# Reshaping a nanobody against an archaeal ABM domain protein

The target, an ABM domain-containing protein from Candidatus Heimdallarchaeota archaeon LC_3: MVHITISYSVEDYDKWNSTFNFHSETRKKAGCLSATVYVNPDDRNSLNILFEWDSKENFNKFLSNPELKEGMAKSGLTSQPTIKFWDLHKE

The starting binder, a nanobody of 124 residues: QVKLEESGGGLVQAGGSLRLSCAASERIFRINDMAWFRQAPGAEREFVAVIRRRDGSTYYADSVKGRFTISRDNAKVTVYLQMNNLKREDTAVYFCAVQLFTIDYENPDFVQYWGQGTQVTVSS

The two are predicted to dock like this:
């Protein structure tokens, strides 16, 4: 299991959100375990998505998925996504 | 629609030079890494070079390192591939490519958009 953040901005949050939610089942089938969307309180078009995926391999494979490419092309990105991998810190 | 327009291909003698150009839309150019791939007859598309959007850093396939230079001109919304000391092995169709994610720039499966390609032929 891997923890991932993806950050980027979009033209229109509501359009992006509809597309993101529409693809929820596709992500689950690809290995996505959870997705939590955060927005910048000063700009709701600035997003940070916290993912859990079953593996880094399945996440990377999903990023090459033709359906995702089409969805990203239509999502109105205004910045290049930044992807980071994390370990859960145990206190 | 995304349009990538390559130019500058042609016939050149071994040891010669060519400069390829790829014009993109302003939005695509500003939010993506830009790359060149090539495909020789009967082969798969292979990575040549990438220039990153964020910091301008460049990476090259081992086969072209030291001979090819990728660059970008933000004012002209154009990416270039300067190819020097060309070899017969460099004969291929060269494709401009747009990469949204920066995780595996050598894998053609991560290319978001492809250009139409421009032929480069290196004669002896």
């Amino acid at each position: 299991m891997v923890h991932i953040t993806i950050s980027y901005s979009v033209e229109d949050y509501d359009k992006w959100n509809s597309t993101f939610n529409f693809h929820s089942e596709t992500r689950k089938k690809a290995g996505c375990l959870s997705a939590t969307v955060y927005v910048n309180p000063d700009d709701r078009n600035s997003l940070n998505i916290l993912f859990e995926w079953d593996s880094k391999e399945n996440f990377n494979k999903f990023l090459s998925n033709p359906e995702l490419k089409e969805g990203m092309a239509k999502s109105g990105l205004t910045s290049q996504p930044t992807i980071k991998f994390w370990d859960l810190h145990k206190e | 629609q995304v349009k990538l327009e390559e130019s500058g291909g042609g016939l050149v003698q071994a040891g010669g030079s060519l400069r390829l150009s790829c014009a993109a839309s302003e939005r695509i150019f500003r939010i993506n890494d830009m790359a060149w791939f090539r495909q020789a007859p009967g082969a798969e598309r292979e990575f040549v070079a990438v220039i990153r959007r964020r910091d301008g850093s460049t990476y090259y396939a081992d086969s072209v390192k030291g001979r090819f230079t990728i660059s970008r001109d933000n004012a002209k919304v154009t990416v270039y591939l300067q190819m020097n000391n060309l070899k017969r092995e460099d004969t291929a169709v060269y494709f401009c490519a747009v990469q949204l994610f920066t995780i595996d720039y050598e894998n053609p499966d991560f290319v978001q958009y492809w250009g139409q390609g421009t032929q480069v032929t290196v004669s002896s």

Residues are numbered sequentially along each chain, not by an antibody scheme. The site combines a helical face (target Asn60, Leu63, Ser64, Lys69 and Met72), a loop (target Gly76 to Pro81) and a strand carrying target Ile83. The binder's CDR1 meets the loop, while its CDR3 spans all three.

Every structure and outcome here is computed, and none is measured. Each step makes substitutions in the binder, starting from the running best, which is initially the sequence above.

## Step 1: Ile31 to Val, Phe101 to Leu

Should this pair go into affinity maturation? No, it is predicted to undermine binding severely.

Ile31 in CDR1 rests against target Leu77, Thr78 and Ser79. Phe101 in CDR3 lies in a hydrophobic patch of target Leu63, Met72, Pro81 and Ile83. Both replacements are smaller and may leave gaps, but the variant has no reliable modelled position to inspect.

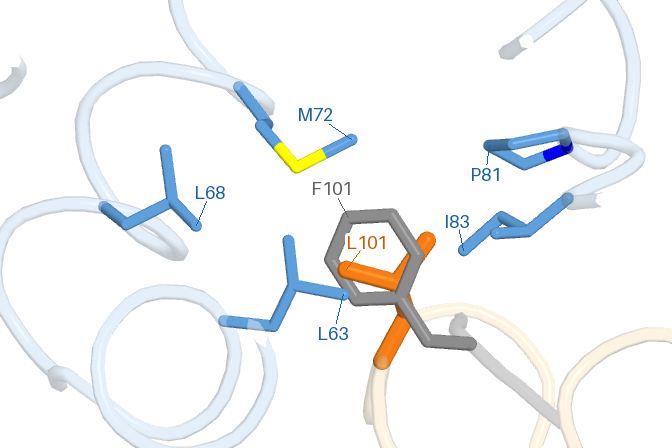
Phe101 to Leu near target Leu63, Met72 and Ile83, with the old side chain gray, the new one orange and target residues blue. Only one of the repeated predictions is pictured each time, with dashes for its possible hydrogen bonds; only those that persist from model to model count as bonds in the text.

## Step 2: Arg27 to Glu, Arg54 to Asp, Leu100 to Tyr, Asp109 to Tyr

Is this version a better binder than the running best? No, it is predicted to be far poorer.

Arg27 hydrogen-bonds to the backbone of target Leu77, and Asp109's backbone bonds to target Lys69. Leu100 nestles against target Met72, Leu77 and Pro81, while Arg54 in CDR2 only grazes the site. Two charge reversals and two added rings leave no dependable complex, and no single cause stands out.

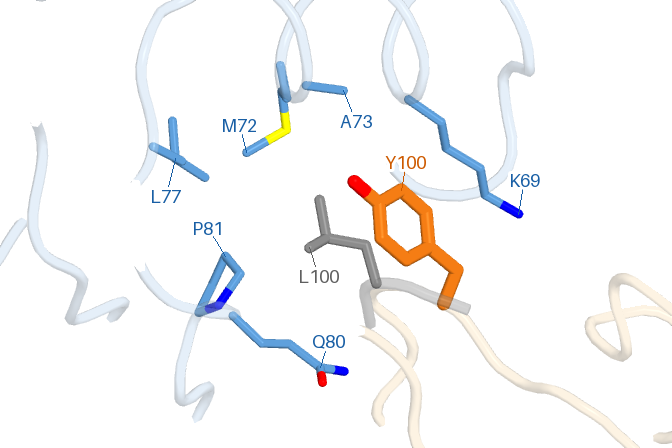
Leu100 to Tyr beside target Met72, Leu77 and Pro81.

## Step 3: Ile31 to Leu, Phe101 to Ile

What is the binding verdict on this pair? Unfavorable, with much weaker predicted binding.

Both positions stay hydrophobic, yet the binder's placement becomes uncertain. Shape may matter as well as greasiness: leucine branches differently against the target loop, and isoleucine lacks the broad ring that covers the hydrophobic patch.

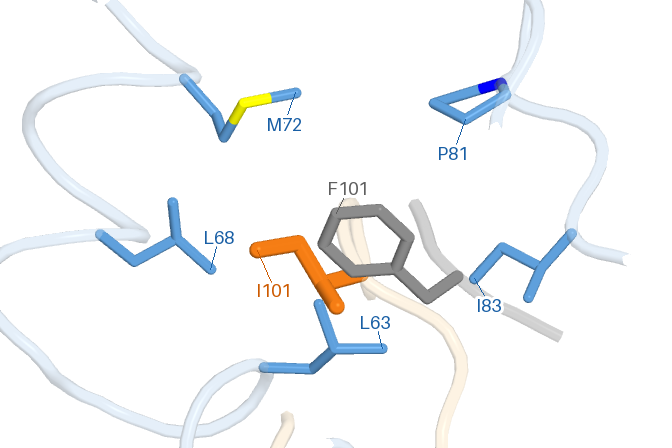
Phe101 to Ile, laid onto the earlier pose near target Leu63, Met72 and Ile83.

## Step 4: Ile31 to Tyr, Phe110 to Tyr

Does this pair raise, lower or preserve binding? It lowers predicted binding sharply.

Phe110 in CDR3 lies along target Asn60, Leu63 and Ser64, and tyrosine adds just a hydroxyl. The larger change is at 31, where a ring may crowd the target loop. Without a trustworthy pose, that remains a guess.

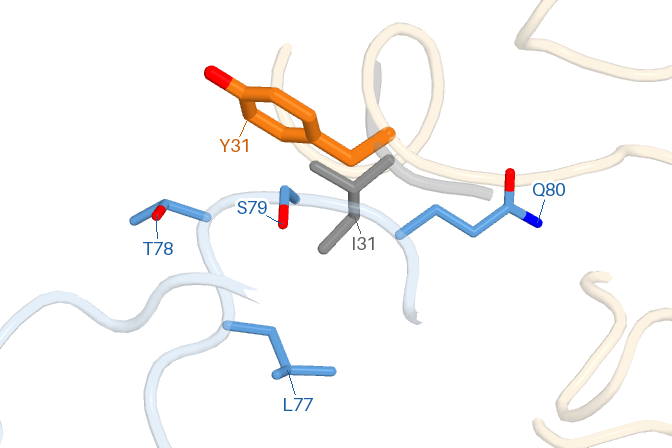
Ile31 to Tyr, laid onto the earlier pose beside target Leu77, Thr78 and Ser79.

## Step 5: Asp33 to Leu, Phe101 to Gly, Ile103 to Tyr, Tyr113 to Trp

How would this variant's affinity compare with the running best? It is expected to be far lower.

Leucine cannot hydrogen-bond through its side chain to target Gln80, Asp33's partner, and glycine strips the ring from 101. Bulk grows at 103, against target Asn60 and Leu63, and at 113, which skims target Ala73. No convincing complex emerges.

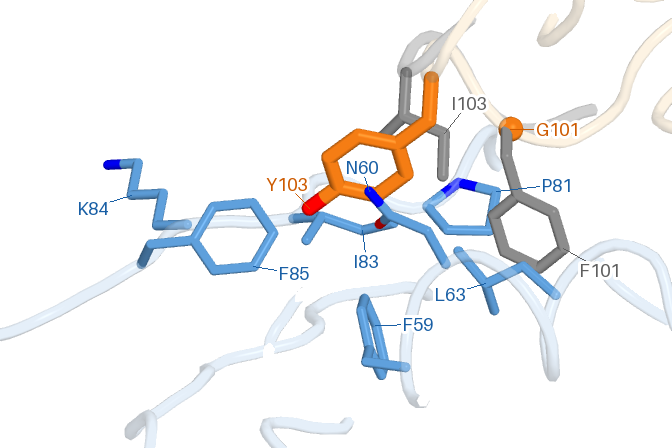
Ile103 to Tyr and Phe101 to Gly, laid onto the earlier pose near target Asn60, Leu63 and Ile83.

## Step 6: Arg54 to His, Thr102 to Asp

Should these substitutions go forward? They are optional, since predicted binding is about the same.

Thr102 only brushes target Gln80, whereas Asp102 meets target Thr82 and hydrogen-bonds to the backbone of target Ile83. His54 makes no lasting contact. Ile103 gains target Ile83 and Phe85, but Ile31 and Leu100 lose target Leu77, and Leu100 loses its backbone bond to target Gln80. The trade appears to cancel, and the running best stays.

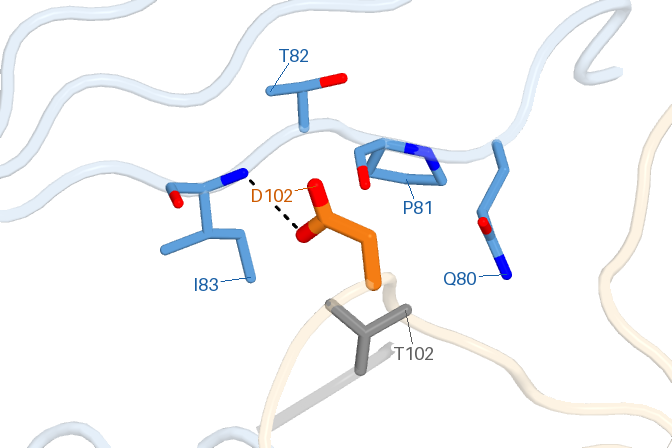
Thr102 to Asp beside target Gln80, Thr82 and Ile83.

## Step 7: Ile31 to Leu, Asp109 to Gly

Does this pair make a better binder? No, the prediction is a poorer one.

Glycine keeps the backbone atoms that bond to target Lys69, but its flexibility may loosen CDR3. Leu31 again alters the shape facing the target loop. The pose is too uncertain to separate these effects.

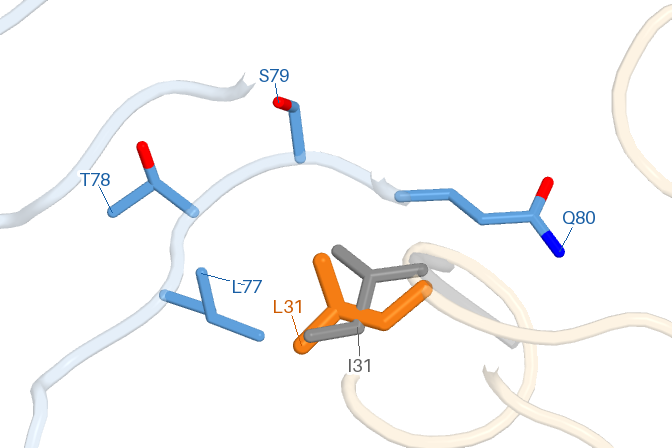
Ile31 to Leu beside target Leu77, Thr78 and Ser79.

## Step 8: Arg54 to Ser, Ile103 to Leu

What is the verdict here? Unfavorable, as modelled binding weakens.

Ser54 gives up arginine's glancing contact with target Gln80 and Thr82. Leu103 keeps target Leu63 and trades target Asn60 for Ile83 and Phe85. Those look like suitable hydrophobic partners, so the contacts do not readily explain the loss.

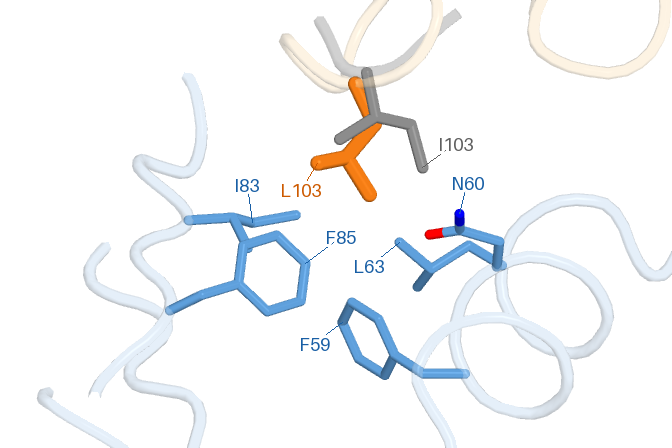
Ile103 to Leu among target Leu63, Ile83 and Phe85.

## Step 9: Gln99 to Ile, Phe110 to Tyr

Is binding raised, lowered or preserved? It is predicted to rise, and this variant becomes the running best.

Tyr110 keeps phenylalanine's contacts with target Asn60, Leu63 and Ser64 and adds a hydrogen bond to the Asn60 backbone. Position 99 in CDR3 only skims target Gln80, before and after. The new bond is a plausible explanation, though Ile99 may contribute. Tyr110's presence here also points suspicion at Tyr31 in step 4.

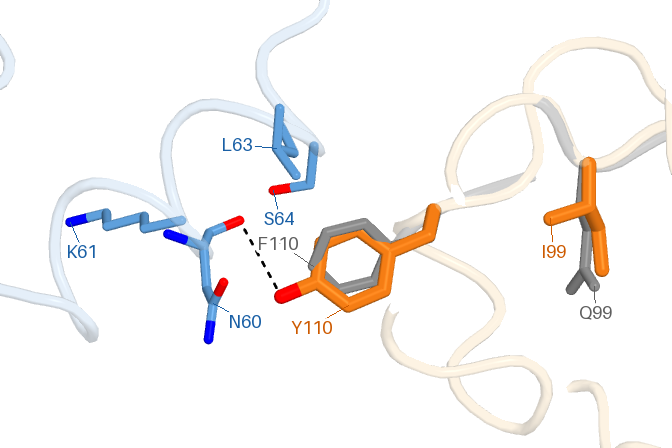
Phe110 to Tyr, made with Gln99 to Ile, near target Asn60, Leu63 and Ser64.

## Step 10: Arg27 to His, Gln112 to Lys

How would affinity compare after these substitutions? It is predicted to be much lower.

In the running best, Arg27 forms a salt bridge with target Glu11 and bonds to the backbone of target Leu77. Histidine is shorter and mostly neutral. Gln112 lies against target Lys69 and bonds to its backbone, so lysine could bring like charges together. Either change might explain why no secure pose is found.

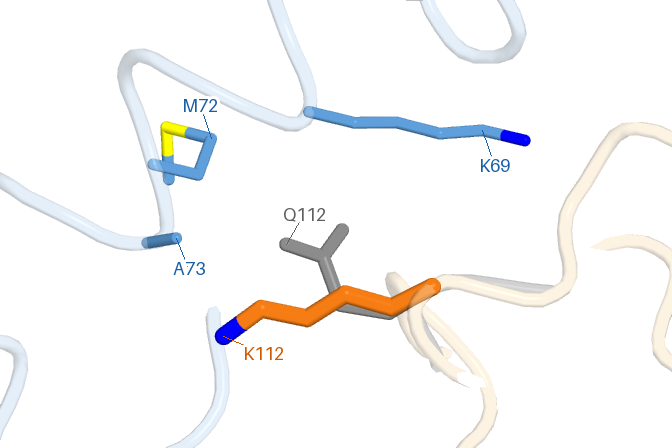
Gln112 to Lys, laid onto the earlier pose near target Lys69, Met72 and Ala73.

## Step 11: Arg27 to Glu, Ile103 to Leu, Asp109 to Leu, Val111 to Ile

Does this set belong in affinity maturation? No, it is expected to damage binding badly.

Glu27 would face target Glu11 with a like charge. Leu103 reshapes the contact with target Asn60 and Leu63, and both 109 and 111 hold target Lys69 through their backbones. Repulsion is plausible, but the modelled complex is too unreliable to confirm it.

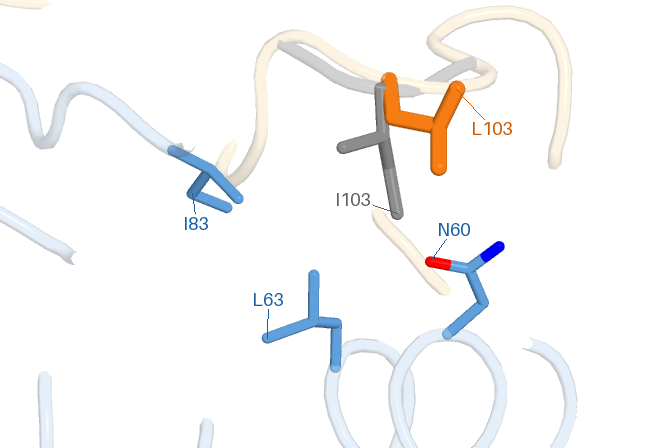
Ile103 to Leu, laid onto the earlier pose near target Asn60, Leu63 and Ile83.

## Step 12: Asp33 to Asn, Tyr110 to Leu, Val111 to Ile, Gln112 to Leu

Is this a better binder than the running best? No, it is modelled as far poorer.

Asparagine could still bond to target Gln80. The leucines, however, remove side chains able to hydrogen-bond to the backbones of target Asn60 and Lys69, and Ile111 adds bulk between them. The binder has no well-defined placement.

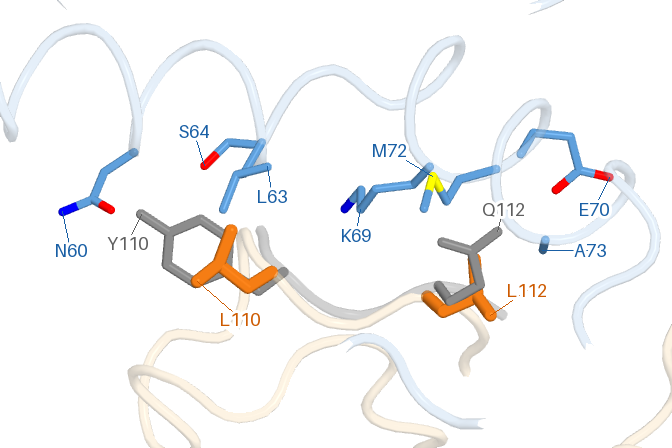
Tyr110 to Leu and Gln112 to Leu near target Asn60, Leu63 and Lys69.

## Step 13: Asp33 to Asn, Arg52 to Leu, Phe101 to Trp, Tyr110 to Leu

What is the verdict on these four? Favorable, with stronger predicted binding, so all enter the running best.

Trp101 covers target Leu63, Met72, Pro81 and Ile83, though not target Leu68, which Phe101 also reaches in the previous running best. Asn33 keeps the bond to target Gln80, and Thr102 settles against that residue. Leu110 retains target Leu63 and Ser64 but loses Asn60. Position 52 in CDR2 has no persistent contact either way.

The larger ring may fill the patch better, but it is not tested alone. Asn33 and Leu110 also appear in step 12, so they evidently do not rule out predicted binding.

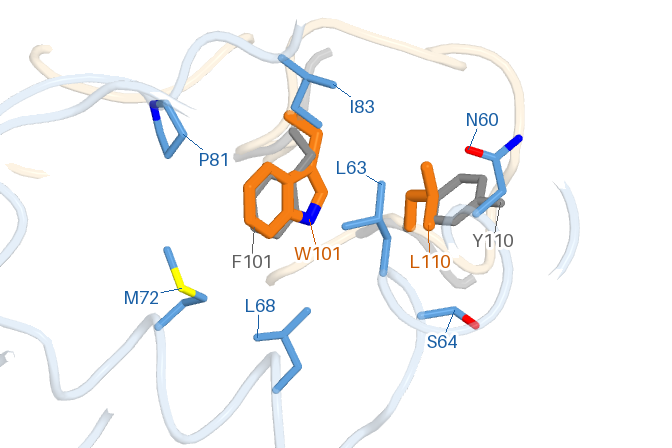
Phe101 to Trp and Tyr110 to Leu near target Leu63, Ser64, Met72 and Ile83.

## Step 14: Ile31 to Leu, Asn32 to Leu, Leu100 to Thr, Asp109 to Glu

Do these substitutions raise, lower or preserve binding? They lower it greatly in the prediction.

Threonine offers less hydrophobic surface to target Met72, Leu77 and Pro81. Positions 31 and 32 change beside the target loop, and 109 lengthens near target Lys69. No credible pose remains to distinguish these causes.

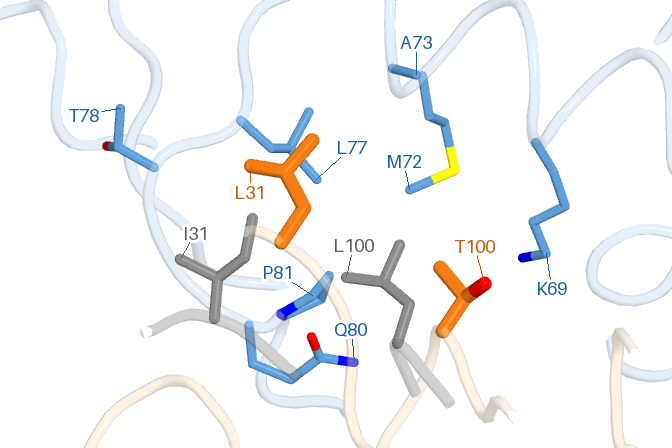
Leu100 to Thr and Ile31 to Leu near target Met72, Leu77 and Pro81.

## Step 15: Asn32 to Leu, Trp101 to Tyr

How would this version's affinity compare? It is expected to be lower.

Leu32 makes fuller contact with target Gln80 than asparagine does. Tyr101 keeps target Leu63, Pro81 and Ile83 but loses Met72. A smaller ring with a polar tip may suit this patch less well, although Leu32 could share the responsibility.

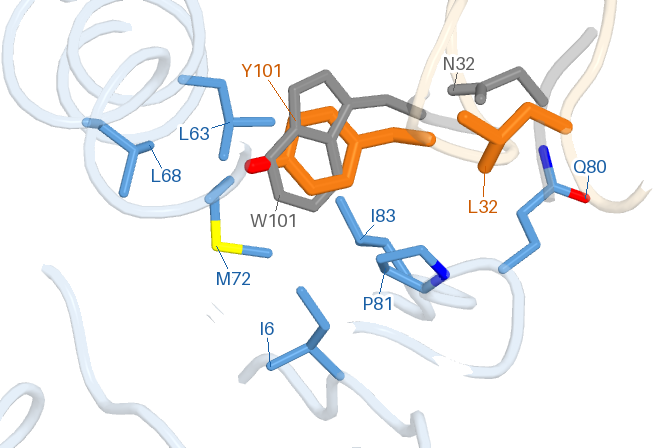
Trp101 to Tyr and Asn32 to Leu near target Leu63, Met72 and Gln80.

## Step 16: Trp101 to Phe, Ile103 to Asn

Should this pair be taken forward? No, predicted binding falls steeply.

Ile103 now lies against target Leu63, Ile83 and Phe85, all poor partners for a polar amide. The variant cannot be placed reliably. Because earlier designs accommodate Phe101, Asn103 is the likelier cause.

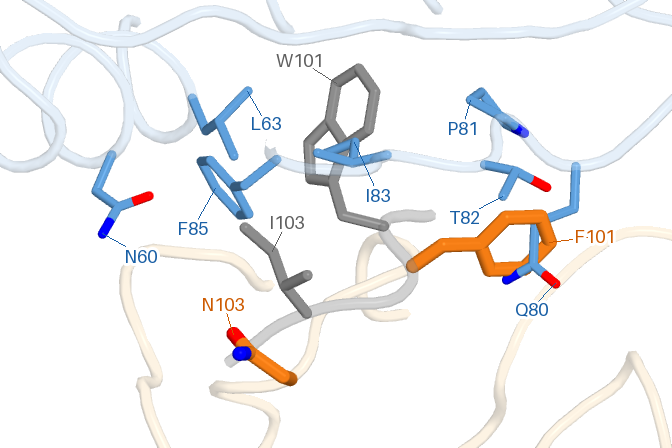
Trp101 to Phe and Ile103 to Asn, laid onto the earlier pose near target Leu63, Ile83 and Phe85.

## Step 17: Asn33 to Asp, Leu110 to Tyr

Is this version the better binder? Yes, by prediction, and it becomes the running best.

Tyr110 restores the bond to the backbone of target Asn60, keeping target Leu63 but not Ser64. Asp33 and Ile99 now bond to target Gln80 through their backbones. Arg27 adds a bond to the backbone of target Gly76, and Leu100 meets target Lys69. Meanwhile, Ile31 and Leu100 leave target Leu77, and Gln112 lies less closely against Lys69.

The added hydrogen bonds may outweigh those losses. This design differs from step 9's only by Leu52 and Trp101, so that pair is jointly favored.

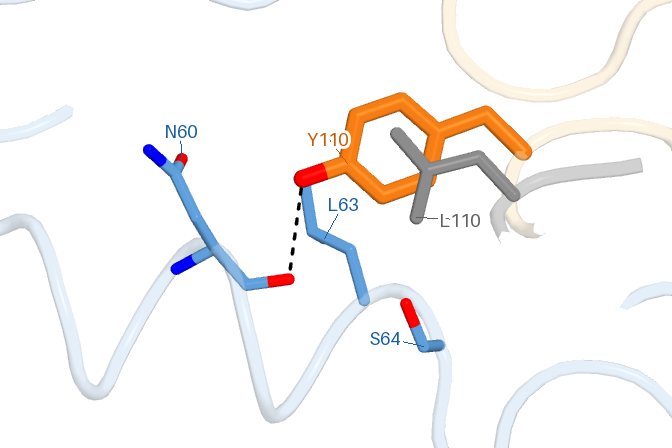
Leu110 to Tyr beside target Asn60, Leu63 and Ser64.

## Step 18: Asp33 to Gly, Ile99 to Ala, Thr102 to Ile, Tyr113 to Lys

What is the binding verdict on this set? Unfavorable, with far weaker predicted binding.

Asp33, Ile99 and Thr102 all engage target Gln80, and Tyr113 rests on target Ala73. Backbone bonds could survive in principle, but shrinking 33 and 99 may remove the support that positions them. The resulting pose is too doubtful to tell.

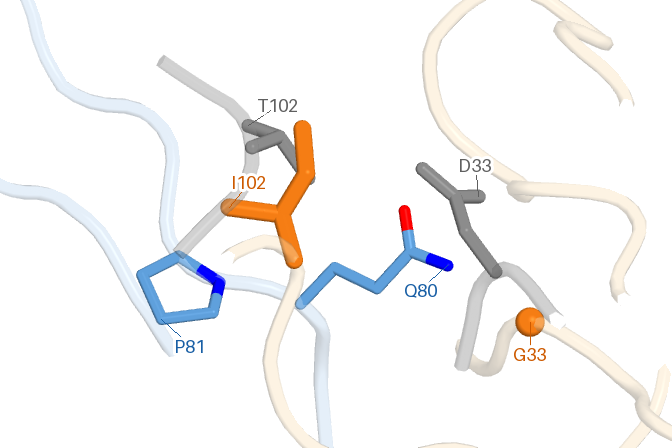
Thr102 to Ile and Asp33 to Gly near target Gln80 and Pro81.

## The resulting design

The overall best comes from step 17 and carries Arg52 to Leu, Gln99 to Ile, Phe101 to Trp and Phe110 to Tyr. Its interface is modelled with confidence, and its predicted binding is far better than the starting binder's.

Its sequence: QVKLEESGGGLVQAGGSLRLSCAASERIFRINDMAWFRQAPGAEREFVAVILRRDGSTYYADSVKGRFTISRDNAKVTVYLQMNNLKREDTAVYFCAVILWTIDYENPDYVQYWGQGTQVTVSS

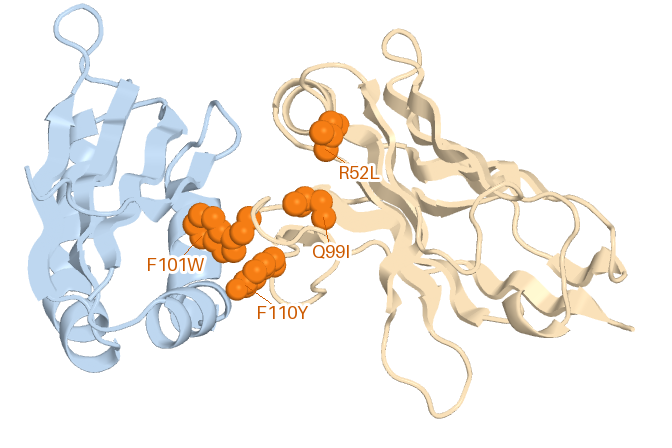
The final complex, with the target pale blue, the binder pale orange and side chains that differ from the start as orange spheres.

## What this target wants from a binder

The predictions favor a hydrophobic center in CDR3. Trp101 covers target Leu63, Leu68, Met72, Pro81 and Ile83 and hydrogen-bonds to the Leu63 backbone. Leu100 flanks it against target Met72 and Pro81, and Ile103 against target Leu63, Ile83 and Phe85.

Around that center, they favor well-placed polar contacts. Tyr110 reaches the backbone of target Asn60, and Arg27 pairs with target Glu11 and the loop backbone. The backbones of Asp33, Ile99 and Leu100 hold target Gln80, while Asp109, Val111 and Gln112 hold target Lys69.

The predictions disfavor small or nonaromatic residues at 101, a polar residue at 103, loss of the positive charge at 27, and any tested replacement of Ile31, Leu100, Asp109, Val111 or Gln112. Every step changes several residues, so these preferences are inferred from combinations.